Mutations in a minibinder directed at an Alicyclobacillus lectin domain protein

The target is the legume lectin domain-containing protein from Alicyclobacillus.

Target sequence: MGYYNAMAILFHLSPGSPVSIWFDNSGFIATYFQFANDHQAAFSGGGLDGGLTYINISDLRAIKVGH

Starting minibinder sequence: SEMVYFFFDFDPERPEEEALEKAKIALREEGIDPDLVELKKIDEEDNDGSYRAVYESYVYFDGELYRIIVTVMIDKNNDDYNVIVVRIEKLPLN

Computed backbone of the complex, before any changes:
Amino acid sequence: MGYYNAMAILFHLSPGSPVSIWFDNSGFIATYFQFANDHQAAFSGGGLDGGLTYINISDLRAIKVGH
Amino acid sequence: SEMVYFFFDFDPERPEEEALEKAKIALREEGIDPDLVELKKIDEEDNDGSYRAVYESYVYFDGELYRIIVTVMIDKNNDDYNVIVVRIEKLPLN
């Protein structure tokens, strides 16, 4: 489900970058990218909790850079 | 310009139909009604292991003209490489 492309995009982002992400049936949620490893990406703020929300990269259905 | 990436599943045995269908879904998620715009296929490549299509459209919104490029890339052997890239460019008006 696009895992390698999603990872490539995330690895080019700086911590704190504004993004909109879609995982599962969420639709786009505006938030901020913090960091990723080869399994999960961490996001915080915006339409997500102020703490870190960890999402499996394989569960990302869309990424918009910016809000 | 804005870049949006979608990681949809595709039926690799029907790549042309799937690419157009999913390109329309991607546009709808960007707030663009695919029934009200014309998606013109401006490039296409169909190989044993991959399919790629590029669609172009123009839309007026709030007095501005936008050029939309939708690129669909399907790997027939590994869906981890599948992606739709929607690029939205605001064009200058003369």

All structures and effects on binding described here are computational predictions, not laboratory measurements.

With the starting design as the baseline, the first variant mutates binder phenylalanine 7 to glutamine. Phe7, in the binder's first strand, contacts target Gly2, the helical residues Asn5, Ala6 and Ile9, and the strand residues Arg61, Ala62 and Ile63, and shares a backbone hydrogen bond with Arg61. The mutation is predicted to be severely damaging. The binder can no longer be placed reliably on the target, probably because a flexible, polar amide is a poor substitute for a large hydrophobic ring between helix and strand.

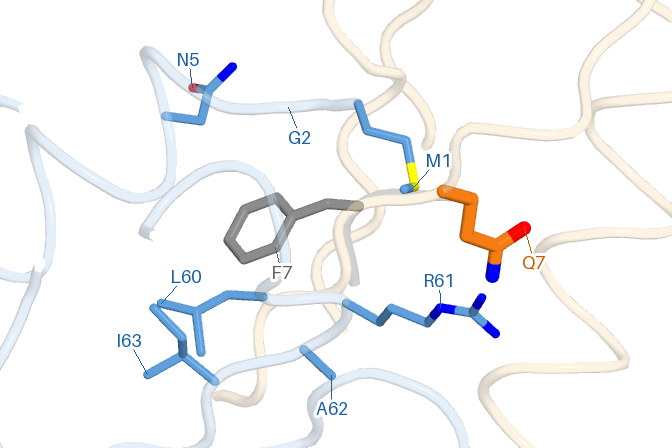
Binder phenylalanine 7 (gray) to glutamine (orange), with target residues including Asn5, Arg61 and Ile63 in blue. Throughout, dashed lines are the polar contacts of just the one model drawn; a bond that most other predictions lack is treated as absent in the text.

The next variant changes binder phenylalanine 7 to proline, replacing the same ring between the target's helix and strand. This too is predicted to be highly damaging, and no dependable complex emerges. Proline is much smaller and lacks the backbone amide hydrogen used in strand pairing, so it may disturb both the side-chain packing and the bond to target Arg61.

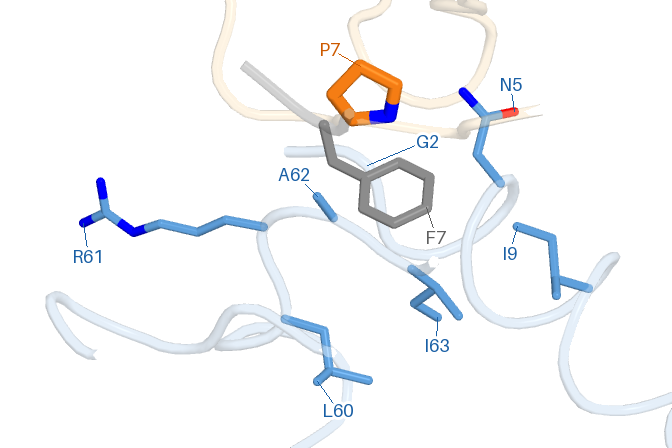
Binder phenylalanine 7 to proline, near target Asn5, Ile9, Arg61 and Ile63.

Binder phenylalanine 6 to methionine is combined with glutamate 29 to leucine. Phe6, in the first strand, rests against target Phe28 and Ala62, while Glu29, in the first helix, lies against target Trp22. The pair is predicted to be strongly damaging. The binder's placement becomes uncertain. Loss of the aromatic contact with target Phe28 is a plausible cause, but it cannot be separated from the removal of the charge at binder position 29.

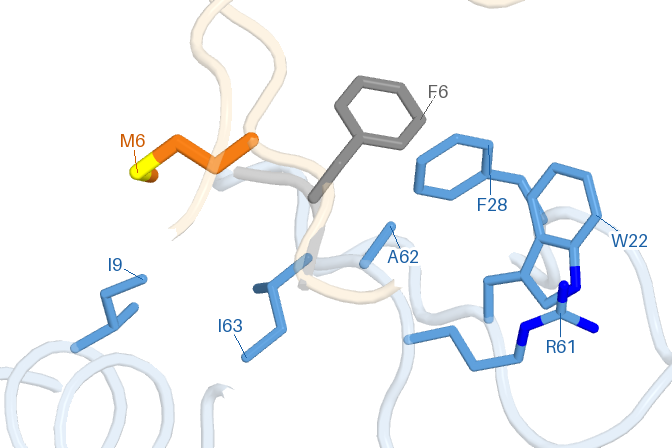
Binder phenylalanine 6 to methionine, with target Trp22, Phe28 and Ala62.

Another variant pairs binder phenylalanine 6 to tyrosine with phenylalanine 7 to glutamine. The former ring touches target Phe28 and Ala62, and the latter spans the target's helix and strand. The combination is predicted to be very damaging, leaving no well-defined binding mode. Because glutamine at position 7 has this effect alone, the result says little about tyrosine at position 6.

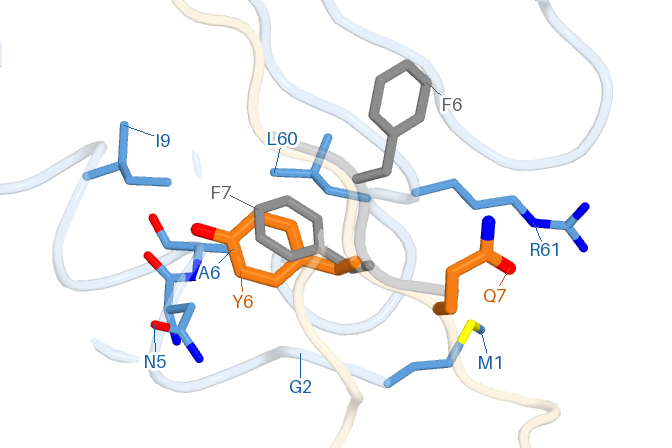
Binder phenylalanine 7 to glutamine and phenylalanine 6 to tyrosine, with target Asn5, Ala6, Ile9 and Arg61.

In the binder's fifth strand, valine 83 to glutamine replaces a short side chain that contacts only target Asn5. The mutation is predicted to be advantageous, and the variant becomes the baseline. Gln83 lies against target Met1, Gly2 and Asn5, and hydrogen bonds to Asn5 and the Met1 backbone. Its longer reach and amide tip appear to suit the polar groups at the target's amino terminus. Elsewhere, binder Glu30 gains a salt bridge with target Lys64, and binder Val85 meets target Asn5. The gain comes even though binder Asp9 leaves target Met1, and binder Asp79 and Asp80 lose backbone hydrogen bonds to target Gly2 and Tyr4, respectively.

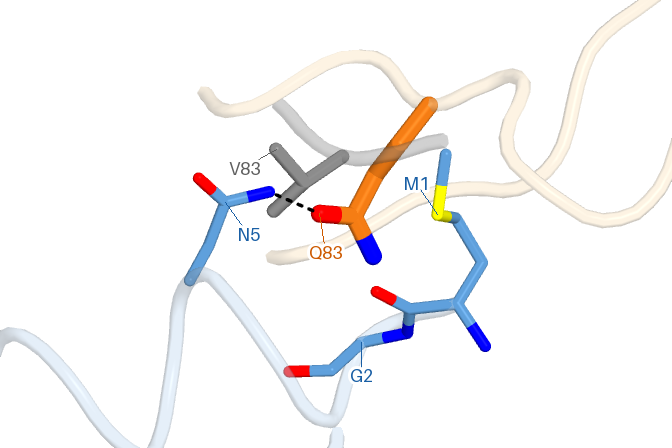
Binder valine 83 to glutamine, beside target Met1, Gly2 and Asn5.

On this baseline, binder valine 4 to tryptophan accompanies phenylalanine 7 to methionine. Val4, in the first strand, touches target Lys64, and Phe7 still contacts target Asn5, Ala6, Ile9 and Arg61 through Ile63. Together the mutations are predicted to be severely damaging. No trustworthy arrangement of the chains results. Methionine may fail to fill the space left by the flat ring, or tryptophan may crowd the paired strands.

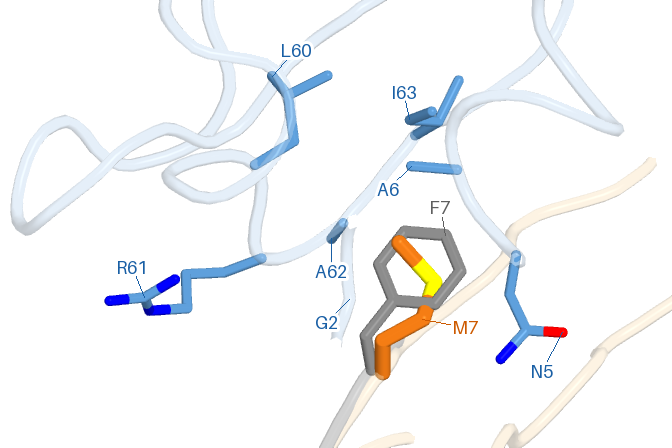
Binder phenylalanine 7 to methionine, with target Asn5, Ala6, Arg61 and Ile63.

Binder phenylalanine 6 to isoleucine is tested alone, replacing the ring that meets target Phe28 and Ala62. It is predicted to be damaging. Ile6 keeps the contact with target Ala62 but no longer reaches Phe28, and binder Glu29 parts from target Trp22. Isoleucine is hydrophobic and well suited to strands, so the missing property is probably the reach or aromatic face of phenylalanine.

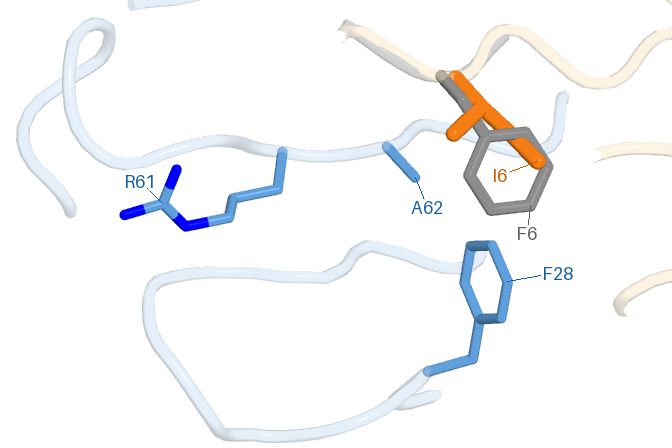
Binder phenylalanine 6 to isoleucine, near target Phe28, Arg61 and Ala62.

The adjacent rings change together in binder phenylalanine 6 to leucine and phenylalanine 7 to histidine. In the baseline, Phe6 meets target Phe28 and Ala62, while Phe7 sits among target residues including Ile9 and Ile63. This variant is predicted to be highly damaging, and its position on the target is unresolved. Histidine keeps a ring but is smaller and more polar, and leucine has no aromatic face, so either mutation or both may contribute.

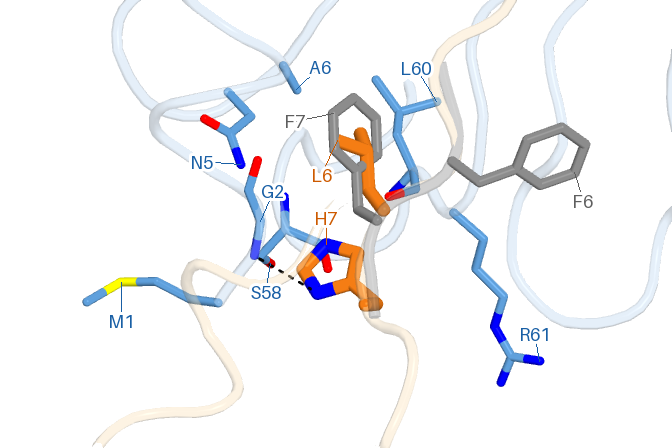
Binder phenylalanine 7 to histidine and phenylalanine 6 to leucine, with target Asn5, Ala6, Leu60 and Arg61.

Binder phenylalanine 7 to leucine is next paired with glutamine 83 to histidine. Phe7 bridges the target's helix and strand, and Gln83 hydrogen bonds to target Met1 and Asn5. The effect is predicted to be strongly damaging. The complex is too uncertain for new contacts to be read. Leucine may be too small despite its hydrophobicity, although histidine could also fail to reproduce the glutamine's hydrogen bonds.

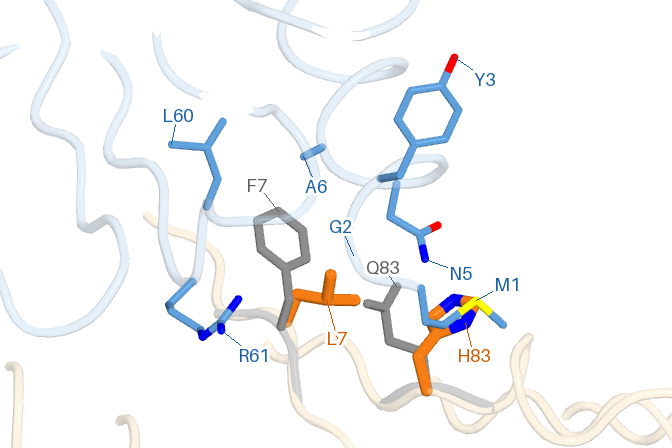
Binder phenylalanine 7 to leucine and glutamine 83 to histidine, with target Met1, Gly2, Asn5 and Arg61.

Aspartate 80 to glutamine alters a binder loop residue that only grazes target Met1. The mutation is predicted to be tolerated, with essentially no change, and is not carried forward. Gln80 makes the same marginal contact, suggesting that the negative charge here contributes little in this baseline.

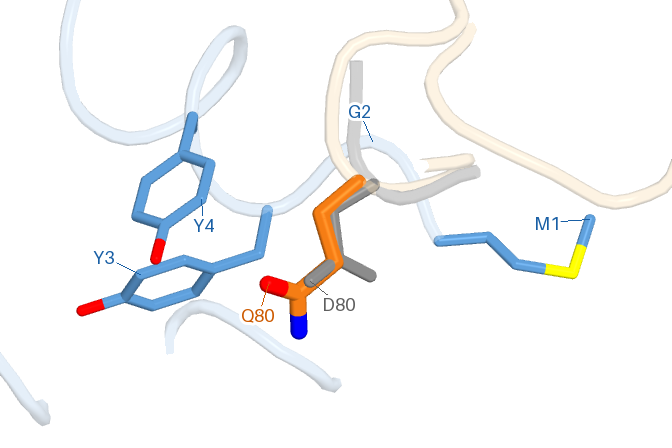
Binder aspartate 80 to glutamine, beside target Met1, Gly2, Tyr3 and Tyr4.

Nearby, binder asparagine 82 to aspartate comes with glutamine 83 to serine. The loop residue Asn82 brushes target Met1, whereas Gln83 engages target Met1, Gly2 and Asn5. These mutations are predicted to be damaging. Ser83 still touches target Asn5 but makes none of the glutamine's hydrogen bonds, and binder Glu30 and Val85 lose their respective contacts with target Lys64 and Asn5. New hydrogen bonds, from the binder Asp82 backbone to target Asn5 and from binder Asp79 to target Met1 and Gly2, do not compensate. Serine is probably too short, though the added charge at position 82 may also matter.

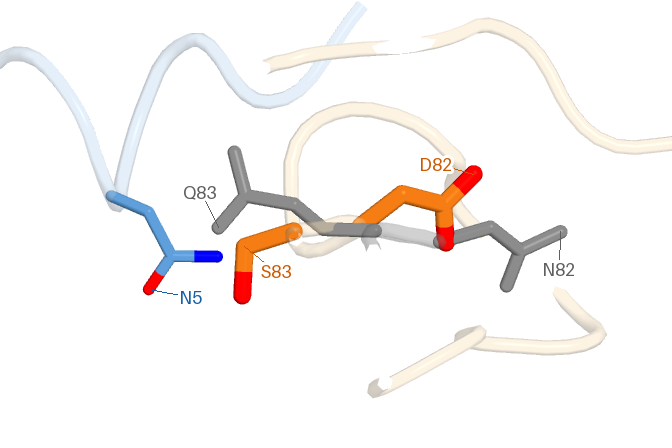
Binder glutamine 83 to serine and asparagine 82 to aspartate, with target Asn5.

A further variant carries binder valine 4 to serine and glycine 49 to serine. Val4 lies against target Lys64, and Gly49 occupies a loop with no persistent target contact. The variant is predicted to be damaging. Ser4 still meets target Lys64 and Ser49 gains no partner, so the contacts do not explain the result. Serine's weaker preference for strands relative to valine, or the loss of a flexible loop glycine, might be involved.

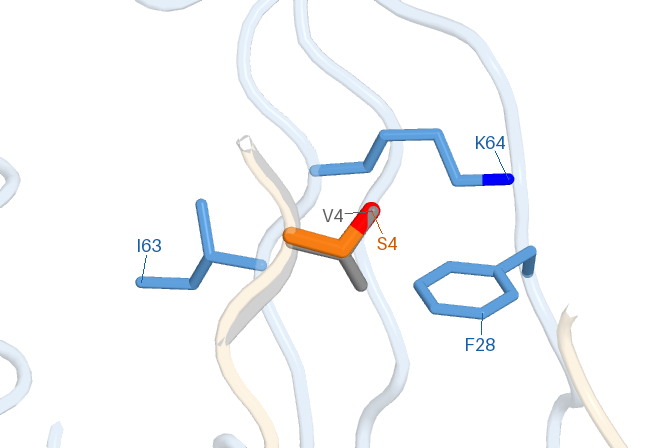
Binder valine 4 to serine, near target Phe28, Ile63 and Lys64.

Binder aspartate 80 to serine is combined with valine 85 to lysine. Asp80 has only a glancing contact with target Met1, while Val85, in the fifth strand, rests against target Asn5. The combination is predicted to be damaging. Ser80 touches target Tyr4 and forms backbone hydrogen bonds with target Met1, Tyr3 and Tyr4, and the backbones of binder Tyr81 and Asn82 bond to target Asn5. However, Lys85 makes no lasting contact, and binder Gln83 loses its hydrogen bond to target Asn5. The side-chain interactions around that asparagine may be worth more than the added backbone bonds.

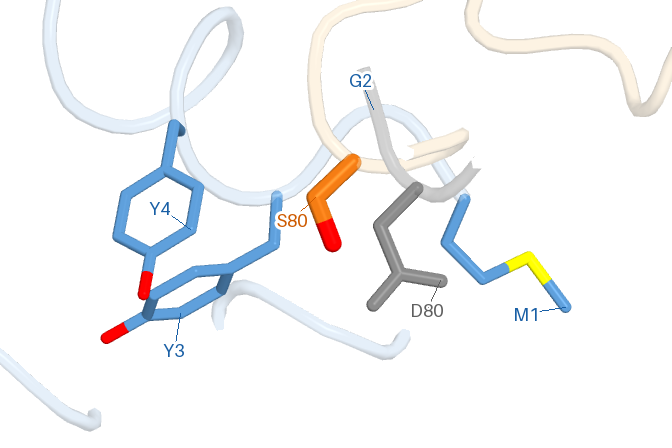
Binder aspartate 80 to serine, with target Met1, Gly2, Tyr3 and Tyr4.

Lysine 41 to glutamate, in the binder's second strand, is tested with asparagine 78 to aspartate, in a binder loop. Neither original residue consistently touches the target. The pair is predicted to be advantageous, and both mutations enter the baseline. The new residues also lack regular target contacts, so the interface offers no direct explanation. Both make the binder more negative, which could affect its own conformation or its long-range electrostatics.

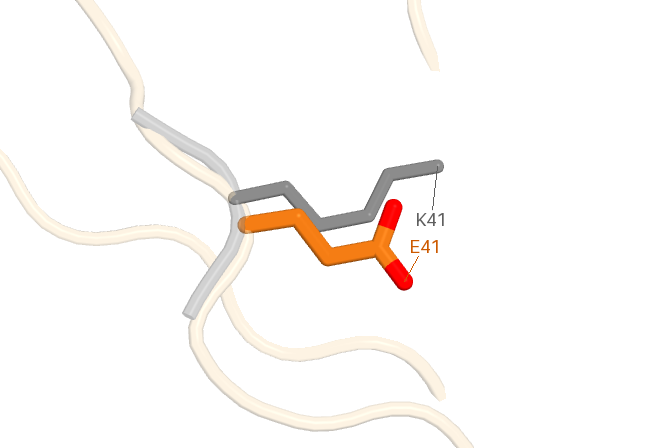
Binder lysine 41 to glutamate, with no target residue close enough to be drawn.

In the binder's first helix, glutamate 29 to tyrosine accompanies glutamate 30 to valine. Glu29 contacts target Trp22, and Glu30 forms the salt bridge with target Lys64. This change is predicted to be severely damaging. Tyr29 retains target Trp22 and adds a hydrogen bond to target Arg61, but Val30 only skims target Phe28. Binder Glu2 takes over the salt bridge, and binder Phe7 gains contact with target Gly2. Meanwhile, binder Met3 loses its backbone pairing with target Val65, binder Met73 leaves target Asn5, and binder Gln83 loses the hydrogen bond that in this baseline goes to the target Gly2 backbone. These scattered losses suggest a shift of the whole binder, perhaps because Glu30 no longer anchors it, although neither mutation is tested alone.

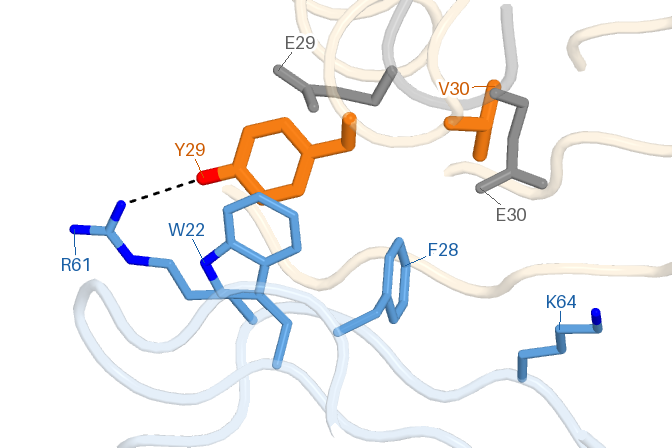
Binder glutamate 29 to tyrosine and glutamate 30 to valine, with target Trp22, Phe28, Arg61 and Lys64.

Glutamate 13 to aspartate and aspartate 79 to proline alter binder loop residues that have no sustained target contact in the baseline. The variant is predicted to be advantageous, and both mutations are carried forward. Neither new residue settles against the target, leaving the gain unexplained by contacts. Proline restricts the backbone and might steady the loop that presents binder Asp80 and Tyr81, but a contribution from Asp13 cannot be excluded.

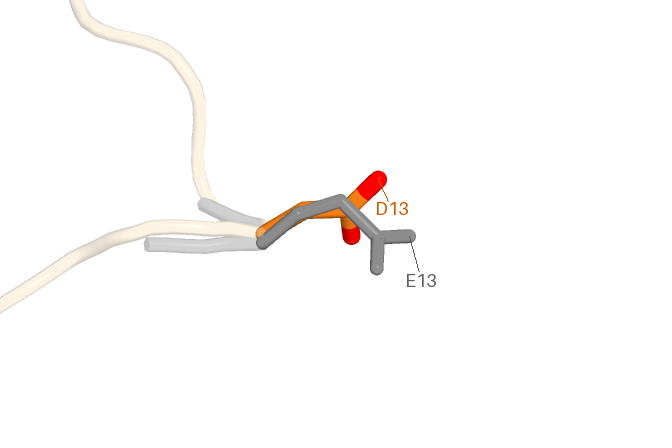
Binder glutamate 13 to aspartate, with no target residue near enough to appear.

Binder aspartate 9 to asparagine is paired with tyrosine 81 to phenylalanine. Both sit in loops, where Asp9 lightly touches target Met1 and Tyr81 lies against target Tyr4. The mutations are predicted to be damaging. Each new residue keeps its predecessor's contact, but binder Asp80 loses its contact with target Met1. That small difference does not fully explain the outcome, and the lost charge or hydroxyl may help to position the binder's loops.

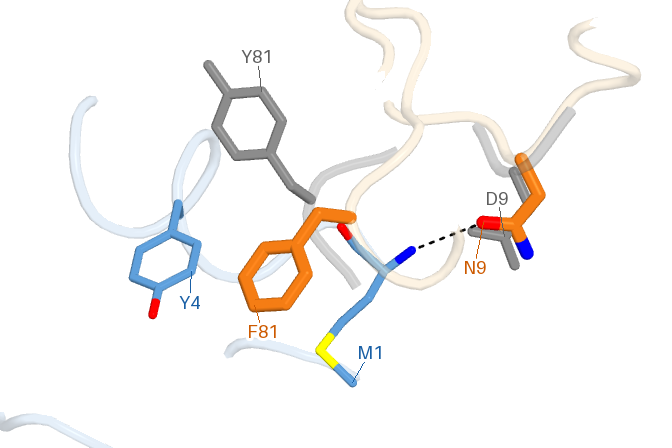
Binder tyrosine 81 to phenylalanine and aspartate 9 to asparagine, with target Met1 and Tyr4.

The best design overall carries valine 83 to glutamine, lysine 41 to glutamate, asparagine 78 to aspartate, glutamate 13 to aspartate and aspartate 79 to proline. Relative to the starting binder, this set is predicted to be strongly advantageous, and the interface is modelled with confidence.

Final minibinder sequence: SEMVYFFFDFDPDRPEEEALEKAKIALREEGIDPDLVELKEIDEEDNDGSYRAVYESYVYFDGELYRIIVTVMIDKNDPDYNQIVVRIEKLPLN

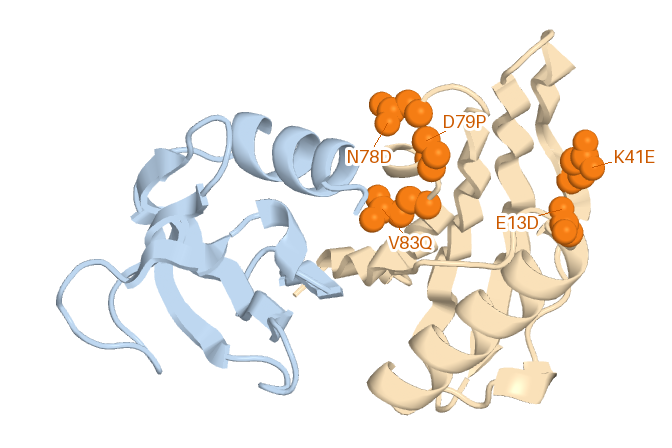
The final complex, with the target in pale blue, the binder in pale orange and the side chains that differ from the start as orange spheres.

Against this target, the predictions favor a binder whose first strand pairs with the target's strand, through backbone hydrogen bonds from binder Met3, Tyr5 and Phe7 to target Val65, Ile63 and Arg61, respectively. Binder position 7 appears to need a large hydrophobic ring between the target's helix and strand. Every variant lacking Phe7 loses a reliable binding mode, although only glutamine and proline are tested alone. At binder position 6, phenylalanine reaches target Phe28 and is favored over isoleucine.

Around this core, the predictions favor the long, neutral amide of glutamine at binder position 83, where it hydrogen bonds to target Asn5 and the amino-terminal backbone. Paired mutations give more tentative support for retaining binder Val4 and the acidic Glu30 beside target Lys64, binder Glu29 beside target Trp22, binder Tyr81 beside target Tyr4, and binder Val85 beside target Asn5. Binder position 80 accepts glutamine, and mutations outside the interface can help for reasons the contacts do not reveal. The predictions argue against replacing the ring of Phe6 or Phe7, removing the binder's Glu29 and Glu30 together, or trading the hydrogen bonds of Gln83 for extra backbone bonds in the neighboring loop.